# Side chains at the interface of a minibinder and a tetratricopeptide repeat protein

A tryptophan on one of the target's helices was the landmark of this site, lying in a hydrophobic patch bordered by charged residues. The target was a tetratricopeptide repeat-containing protein from Burkholderiales, and the binder was an 89-residue minibinder.

Target sequence: MNLITGIESTDLFGGNVPAAVLQLIDTARGGDDEDVAAALWTAVLTYPRCLPPYYLLYKFHANRGELGEAQEVATKALAVAARQASIDSNWCAVQPGDADFTIPGPSRFWLFTLKALAFISVRRGNRAVALKLIAKLRKLDPTDCVGFDVVEALLTQSGSR

Starting binder: SDFRKLWRRVLWRIIELVEELDDIAEQEGEKDREKIEKAVEVFMRQMRRLVREFLKSSKGSSESERDEEFLEKLLRRIEEKYPSRRERR

This is the structural model for those sequences.
């Protein structure tokens, strides 16, 4: 999938991606994994308050099985999004009324990233953290708009063995 | 690997610094924002020099070949974004 198409096909960010960021990401078109990694890390290094590069970067690392890197990027993305959404930096403290998680932008991206962290935690075998994240997601996203039920199913399935 | 862990720690420190400087610049006027952007340029050039010296000392390790390729490509992109002073004059 094209990196730009990945940003455009989601309404997580509210549509405020600077042209310079899109240009940086587009320079990886047709490149190998190291070109993609370099473009995405450069975007984060030079525009650390821009959310879409974080999304692409943690997905990139997760897809390569680089779960430590994926978790670090997603954790930072969560912090950046929380600040922009004006919610607590500690996700454990966030409550349903703290933001409107249904509106595209930092709060929707934050909620999605929390689900991504749950998925990464399951893949890392970090069951206790995954259970806590899923419990929080169920409270904040009762209609499961981010799709955490798939993550929960994976965790329950592995744990019942 | 230790090499990959080191690089991730360095990158996160750089990202945190740039984020902090962007916060300060957002609250300042145009002139002070230019000073902050200049400071980032100097920092990035110095970090690029340190990274390149480190790569010379770790050259040839098979476990680090992909990391070396990634870092070389990253350094090139940083140079394109923050050209050396000789190239700007």
């Amino acid at each position: 999938m094209n990196l730009i198409t990945g940003i455009e096909s989601t309404d997580l960010f509210g549509g405020n991606v600077p042209a310079a960021v899109l240009q940086l990401i587009d320079t990886a078109r047709g490149g190998d994994d190291e070109d993609v990694a370099a473009a995405l890390w450069t975007a984060v290094l030079t525009y650390p308050r821009c959310l879409p590069p974080y999304y692409l970067l943690y997905k990139f690392h997760a897809n390569r099985g680089e779960l430590g890197e994926a978790q670090e990027v997603a954790t930072k993305a969560l912090a950046v999004a929380a600040r922009q959404a004006s919610i607590d930096s500690n996700w454990c403290a966030v409550q349903p009324g703290d933001a409107d998680f249904t509106i595209p932008g930092p709060s929707r991206f934050w909620l999605f990233t929390l689900k991504a962290l749950a998925f990464i935690s399951v893949r890392r075998g970090n069951r206790a953290v995954a259970l806590k994240l899923i419990a929080k997601l169920r409270k904040l996203d009762p209609t499961d708009c981010v799709g955490f039920d798939v993550v929960e199913a994976l965790l329950t399935q592995s744990g019942s063995r | 690997s230790d090499f990959r862990k080191l690089w991730r720690r360095v990158l996160w420190r750089i990202i945190e610094l740039v984020e902090e400087l962007d916060d300060i610049a957002e609250q300042e006027g145009e002139k002070d924002r230019e000073k902050i952007e200049k400071a980032v340029e100097v920092f990035m050039r110095q970090m690029r020099r340190l990274v390149r010296e480190f790569l010379k000392s770790s050259k040839g390790s098979s476990e680090s070949e992909r990391d070396e390729e990634f870092l070389e490509k990253l350094l090139r992109r940083i140079e394109e974004k923050y050209p050396s002073r000789r190239e700007r004059r």

All structures and outcomes here came from computation, not from experiment.

The starting binder was the first working design. Its helix 1 laid Leu11, Trp12 and Ile15 against the target's Trp41, while helix 3 added Phe70 and Leu74.

## 1. Phe70→Met

Phe70→Met moved predicted binding sharply downward. On helix 3, the phenylalanine had rested against the target's Ala37, Ala38 and Trp41, whereas methionine reached only Trp41. The binder's Arg4 and Arg8 also lost their salt bridges to the target's Glu69. A broad ring probably covered the small alanines better than a flexible chain could, and Phe70 stayed.

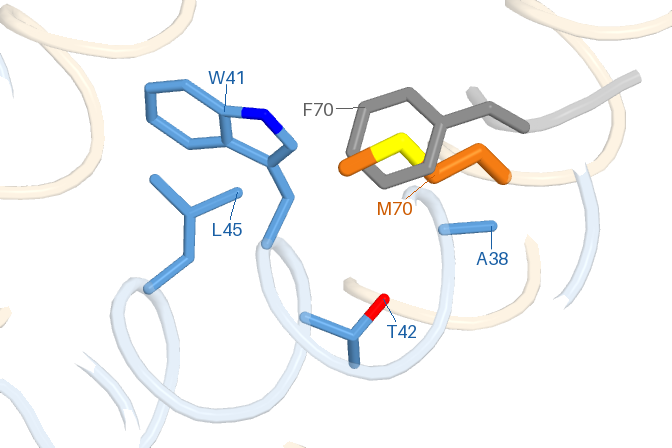
Phe70→Met near target Ala38, Trp41, Thr42 and Leu45, with the old binder laid onto the new pose, the old side chain gray, the new one orange and target residues blue. Throughout, dashed lines are the polar contacts of just the one model drawn; only those that persist from model to model count as bonds in the text.

## 2. Ala25→Ile

The Ala25→Ile variant was compared with the working design, and its predicted binding was judged better. Neither side chain at this helix 1 position made lasting contact with the target. However, the binder's Ile15 traded the target's Trp41 and Val44 for Pro48, Tyr54 and Lys76, and the binder's Arg66 no longer lay near the like-charged target Arg64. The benefit was presumably indirect, perhaps through the seating of helix 1. This variant became the working design.

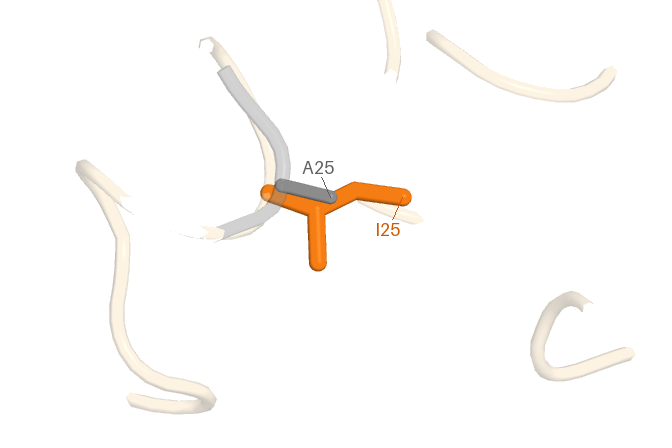
Ala25→Ile, with no target residue near enough to be drawn.

## 3. Ile14→Tyr and Phe70→Val

Taken together, Ile14→Tyr and Phe70→Val were predicted to leave binding far weaker. Ile14 on helix 1 had grazed the target's Leu45, and Phe70 had covered its Ala38. The variant could not be placed reliably, so its contacts were unknown and neither mutation could be blamed alone. Both were dropped.

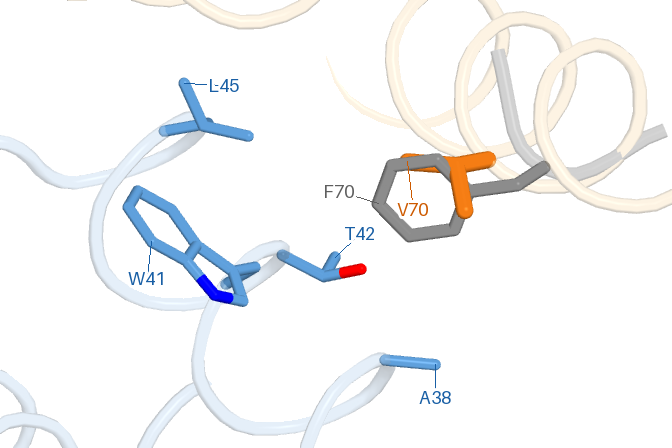
Phe70→Val, laid onto the earlier design's pose, beside target Ala38, Trp41, Thr42 and Leu45.

## 4. Lys81→His

The Lys81→His mutant looked like a large step backward in the model. On helix 3, lysine had lain along the target's Thr46 and Tyr47 and hydrogen-bonded to the Thr46 backbone. Histidine touched Leu24 and Thr46 instead, and farther away the binder's Ile15 left the target's Pro48 and Tyr54. The shorter, stiffer side chain may have altered how the whole binder sat. Lys81 was retained.

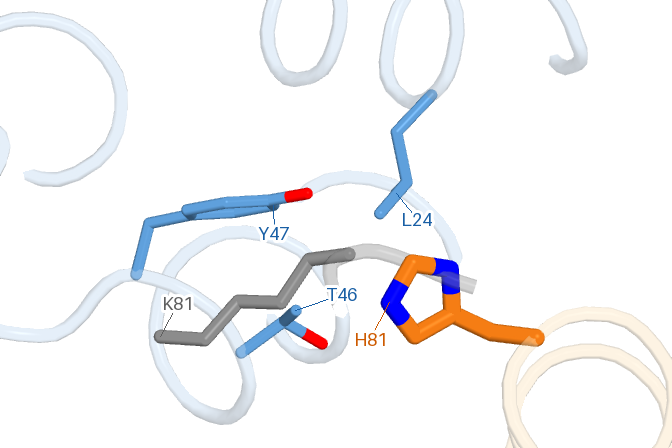
Lys81→His near target Leu24, Thr46 and Tyr47, with the old binder laid onto the new pose.

## 5. Arg66→Tyr and Ile78→Val

With Arg66→Tyr and Ile78→Val, both on helix 3, computed binding fell steeply. Tyrosine still touched the target's Glu34 but could not reproduce arginine's salt bridge, while valine kept isoleucine's contact with the target's Thr46. The binder's Ile15 also lost the target's Pro48, Tyr54 and Lys76. The two effects could not be separated here, and neither mutation was kept.

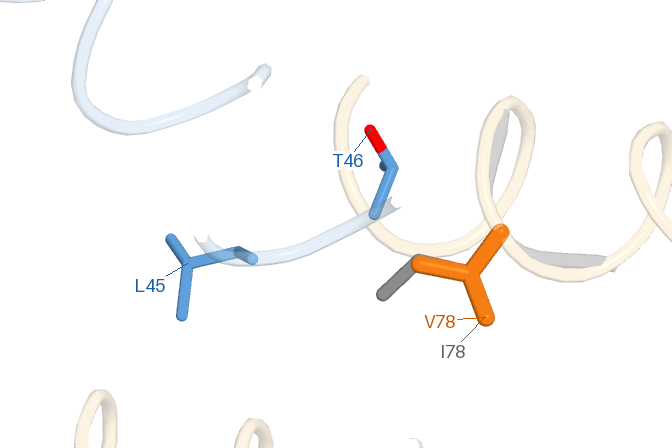
Ile78→Val beside target Leu45 and Thr46.

## 6. Leu11→Phe and Trp12→Asn

Set against the working design, the variant with Leu11→Phe and Trp12→Asn was judged far worse in predicted binding. Leu11 had covered the target's Trp41 and Leu45. Trp12 had spanned Trp41, Glu72, Val73 and Lys76, donating a hydrogen bond to Glu72.

The binder now adopted a different pose, with Phe11 against the target's Leu154 and Ser158 and Asn12 lacking a stable partner. The original pair probably anchored helix 1 at the hydrophobic patch, and both residues stayed.

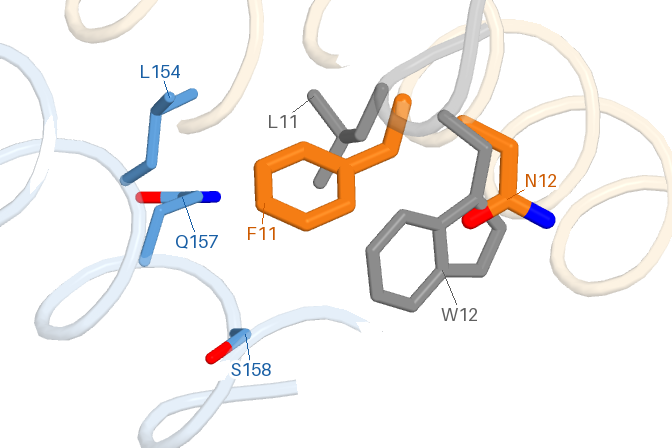
Leu11→Phe and Trp12→Asn with target Leu154, Gln157 and Ser158, the old binder laid onto the new pose.

## 7. Glu26→Asp and Lys81→Glu

The variant combining Glu26→Asp and Lys81→Glu was expected to bind much less tightly than the working design. Glu26 on helix 1 had formed a salt bridge with the target's Arg49, and Lys81 had held its Thr46 and Tyr47. No trustworthy pose emerged. The charge reversal was chemically the more drastic change, but it was not tested alone. Both mutations were discarded.

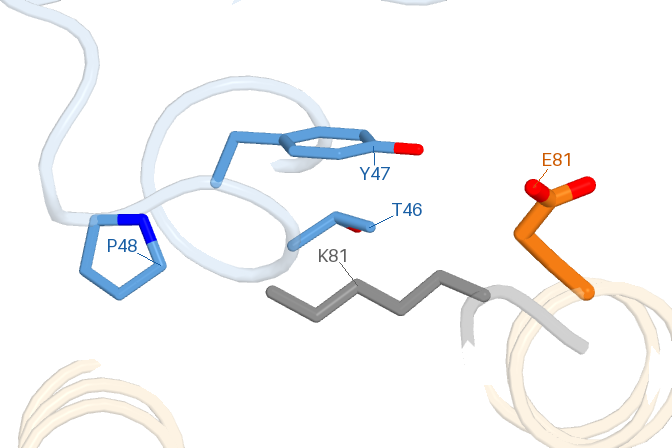
Lys81→Glu, laid onto the earlier design's pose, near target Thr46, Tyr47 and Pro48.

## 8. Arg4→Lys and Glu19→Gln

Frankly, the mutant with Arg4→Lys and Glu19→Gln looked like a major setback for predicted binding. Both positions lay on helix 1, and neither residue at position 4 consistently touched the target. Gln19 still rested on the target's Pro48, but a neutral hydrogen bond replaced the salt bridge to Lys76. The binder's Ile15 gained the target's Val44 while losing Tyr54 and Lys76. The missing negative charge may have mattered near this basic region, although the pairing left that uncertain. The working design was unchanged.

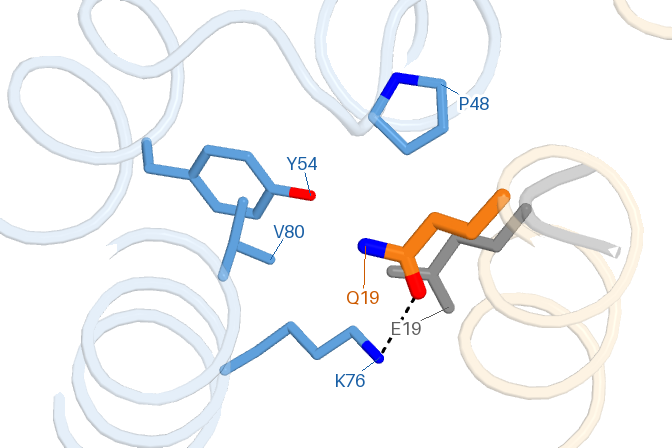
Glu19→Gln with target Pro48, Tyr54, Lys76 and Val80.

## 9. Ile15→Trp and Arg85→Val

Ile15→Trp and Arg85→Val moved predicted binding upward. Isoleucine had touched the target's Leu45, Pro48, Tyr54 and Lys76. Tryptophan kept Leu45, Pro48 and Lys76, extended to Val44 and Val80, and hydrogen-bonded to Tyr54. The binder's Glu19 switched its salt bridge from the target's Lys76 to Arg83.

An indole offers a wide nonpolar face and a hydrogen-bond donor, which plausibly suited a hydrophobic surface containing a tyrosine hydroxyl. Position 85, in a binder loop, had no lasting target contact before or after, so tryptophan seemed the likelier contributor. Both mutations entered the working design.

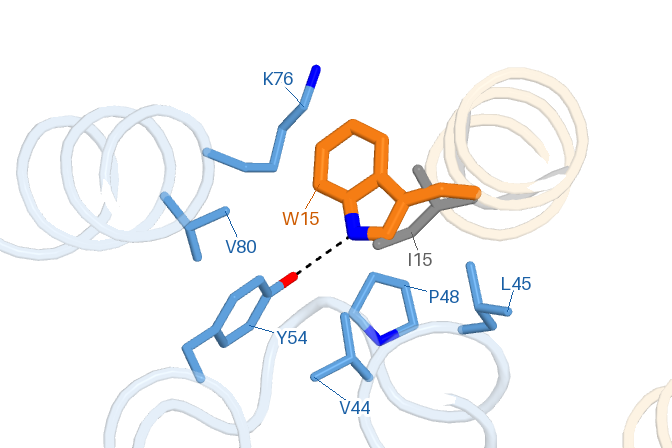
Ile15→Trp among target Val44, Leu45, Pro48, Tyr54, Lys76 and Val80.

## 10. Lys81→His

Lys81→His was assessed against the new working design, and its modelled binding was judged far worse. This time histidine preserved lysine's contacts with the target's Thr46 and Tyr47, including the backbone hydrogen bond, so local contacts did not explain the result. The pose shifted, however: the binder's Arg8 lost its salt bridge to the target's Glu69, and the binder's Trp7 met the target's Trp41 and Glu72. Histidine again seemed to disturb the overall seating, and lysine stayed.

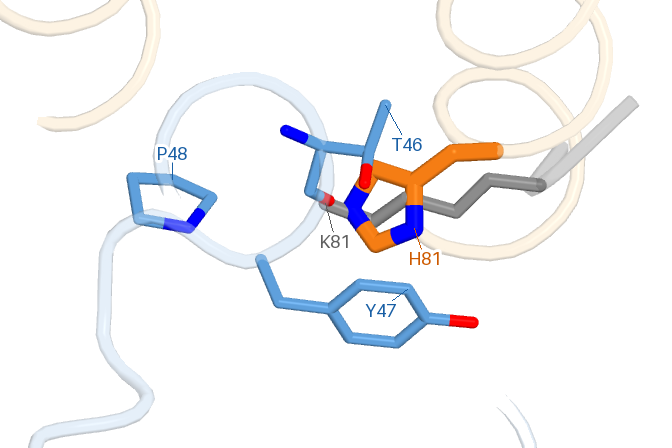
Lys81→His beside target Thr46, Tyr47 and Pro48.

## 11. Glu26→Asp

Taken alone, Glu26→Asp gave a variant predicted to bind about as tightly as the working design. Although one methylene shorter, aspartate maintained the salt bridge to the target's Arg49. Either length apparently served, which pointed toward Lys81→Glu as the problem in variant 7. Glu26 was kept.

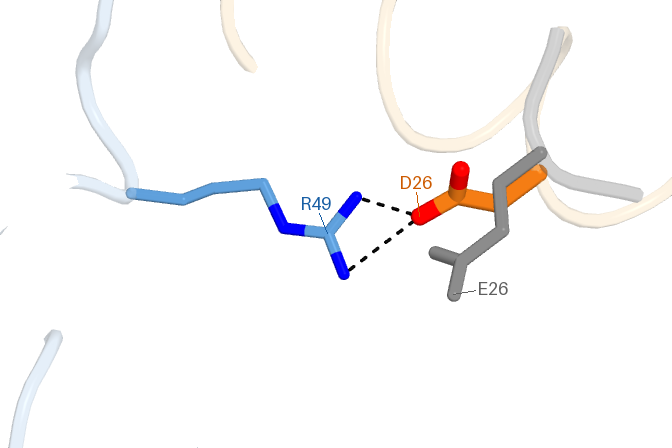
Glu26→Asp beside target Arg49.

## 12. Trp15→Ala

The Trp15→Ala mutant looked like a step backward in predicted binding. Alanine only brushed the target's Leu45 and Pro48, giving up Val44, Lys76, Val80 and the hydrogen bond to Tyr54. New contacts elsewhere, such as the binder's Trp12 against Val44, evidently did not compensate. This single mutation supported a contribution from Trp15 itself, which remained in place.

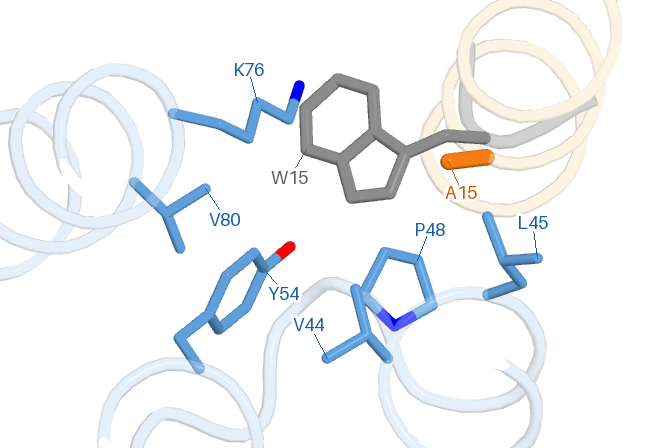
Trp15→Ala among target Val44, Leu45, Pro48, Tyr54, Lys76 and Val80.

## 13. Leu11→Asn and Leu74→Phe

Leu11→Asn with Leu74→Phe sent computed binding sharply downward. The leucines had converged on the target's Leu45 from helices 1 and 3, with Leu11 also touching Trp41 and Leu74 touching Thr42. The variant had no dependable pose. A polar amide on the hydrophobic patch, crowding by the larger ring, or both could have been responsible. Neither mutation was carried forward.

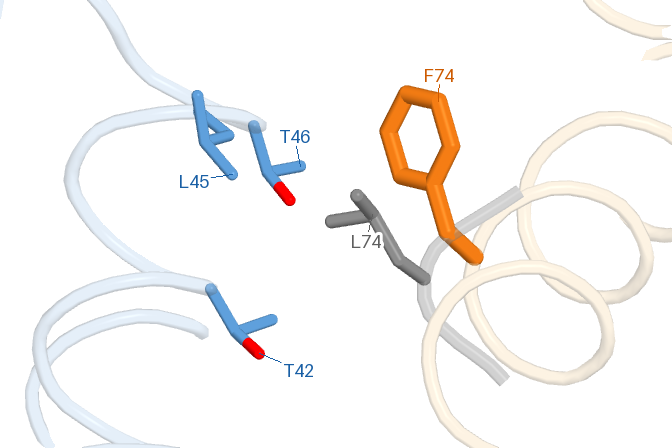
Leu74→Phe, laid onto the earlier design's pose, near target Thr42, Leu45 and Thr46.

## 14. Arg66→Gln

The Arg66→Gln variant was weighed against the working design, and its predicted binding was judged roughly equivalent. Glutamine lost arginine's salt bridge to the target's Glu34 and found no steady replacement. That bridge probably contributed little, as is common where water competes for charges, so its loss alone was unlikely to explain variant 5. Arg66 stayed.

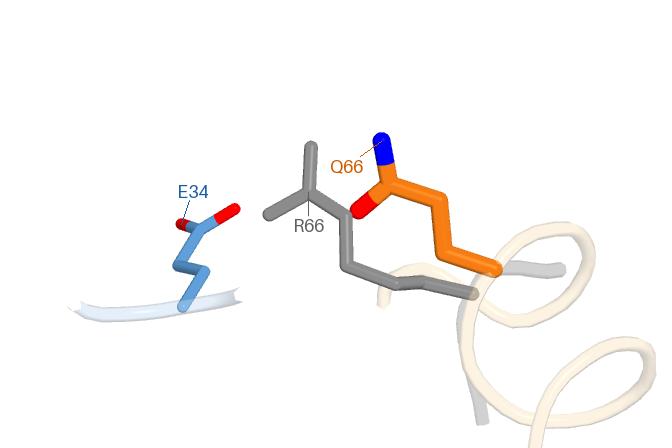
Arg66→Gln near target Glu34.

## 15. Trp15→Lys and Leu74→Phe

Together, Trp15→Lys and Leu74→Phe were expected to weaken binding greatly. Trp15 had covered the surface around the target's Pro48 and Tyr54, and Leu74 had rested on its Thr42 and Leu45. No reliable placement was found for the variant. Lysine would have brought positive charge near the target's Lys76, but Phe74 had also appeared in variant 13, so the cause remained unresolved. Both mutations were rejected.

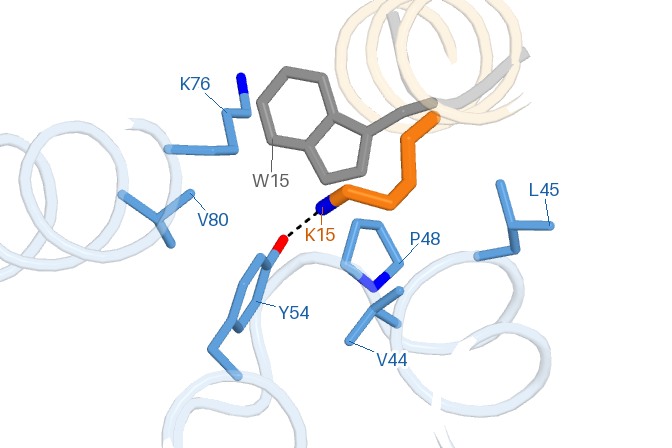
Trp15→Lys, laid onto the earlier design's pose, among target Val44, Leu45, Pro48, Tyr54, Lys76 and Val80.

## The final design and what the predictions favored

The best design was variant 9, carrying Ala25→Ile, Ile15→Trp and Arg85→Val. Its predicted binding was far better than that of the starting binder, and its interface was modelled with confidence.

Final binder: SDFRKLWRRVLWRIWELVEELDDIIEQEGEKDREKIEKAVEVFMRQMRRLVREFLKSSKGSSESERDEEFLEKLLRRIEEKYPSVRERR

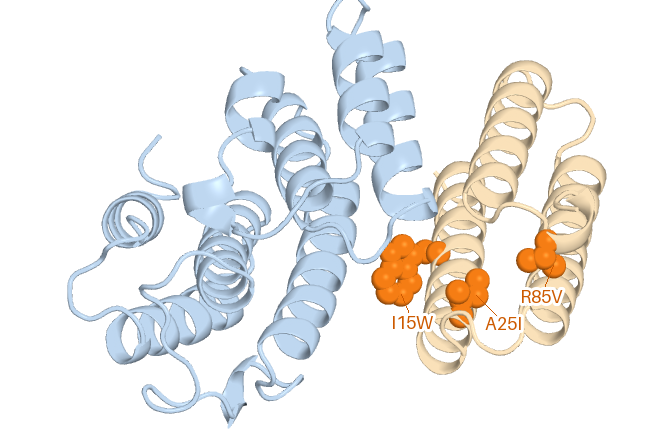
The whole final complex, with the target pale blue, the binder pale orange and the side chains that differ from the start as orange spheres.

The predictions favored a hydrophobic face spread over two helices. Leu11 and Trp12 covered the target's Trp41, while Phe70 and Leu74 met its Ala38, Thr42 and Leu45. At binder position 15, they favored a large aromatic side chain able to hydrogen-bond to the target's Tyr54. Isoleucine was preferred to alanine at position 25, despite making no steady target contact.

Around this core, the favored design placed Lys81 against the target's Thr46 and Tyr47, Arg8 against its Glu69 and Glu72, and acidic residues at positions 19, 23 and 26 toward its Arg49 and Arg83. Aspartate at binder position 26 and glutamine at 66 were tolerated.

The predictions argued against methionine at 70, histidine at 81 and alanine at 15. With less certainty, because those mutations came in pairs, they also disfavored polar replacements at 11, 12 or 15, a bulkier residue at 74, a neutral one at 19 and an acidic one at 81.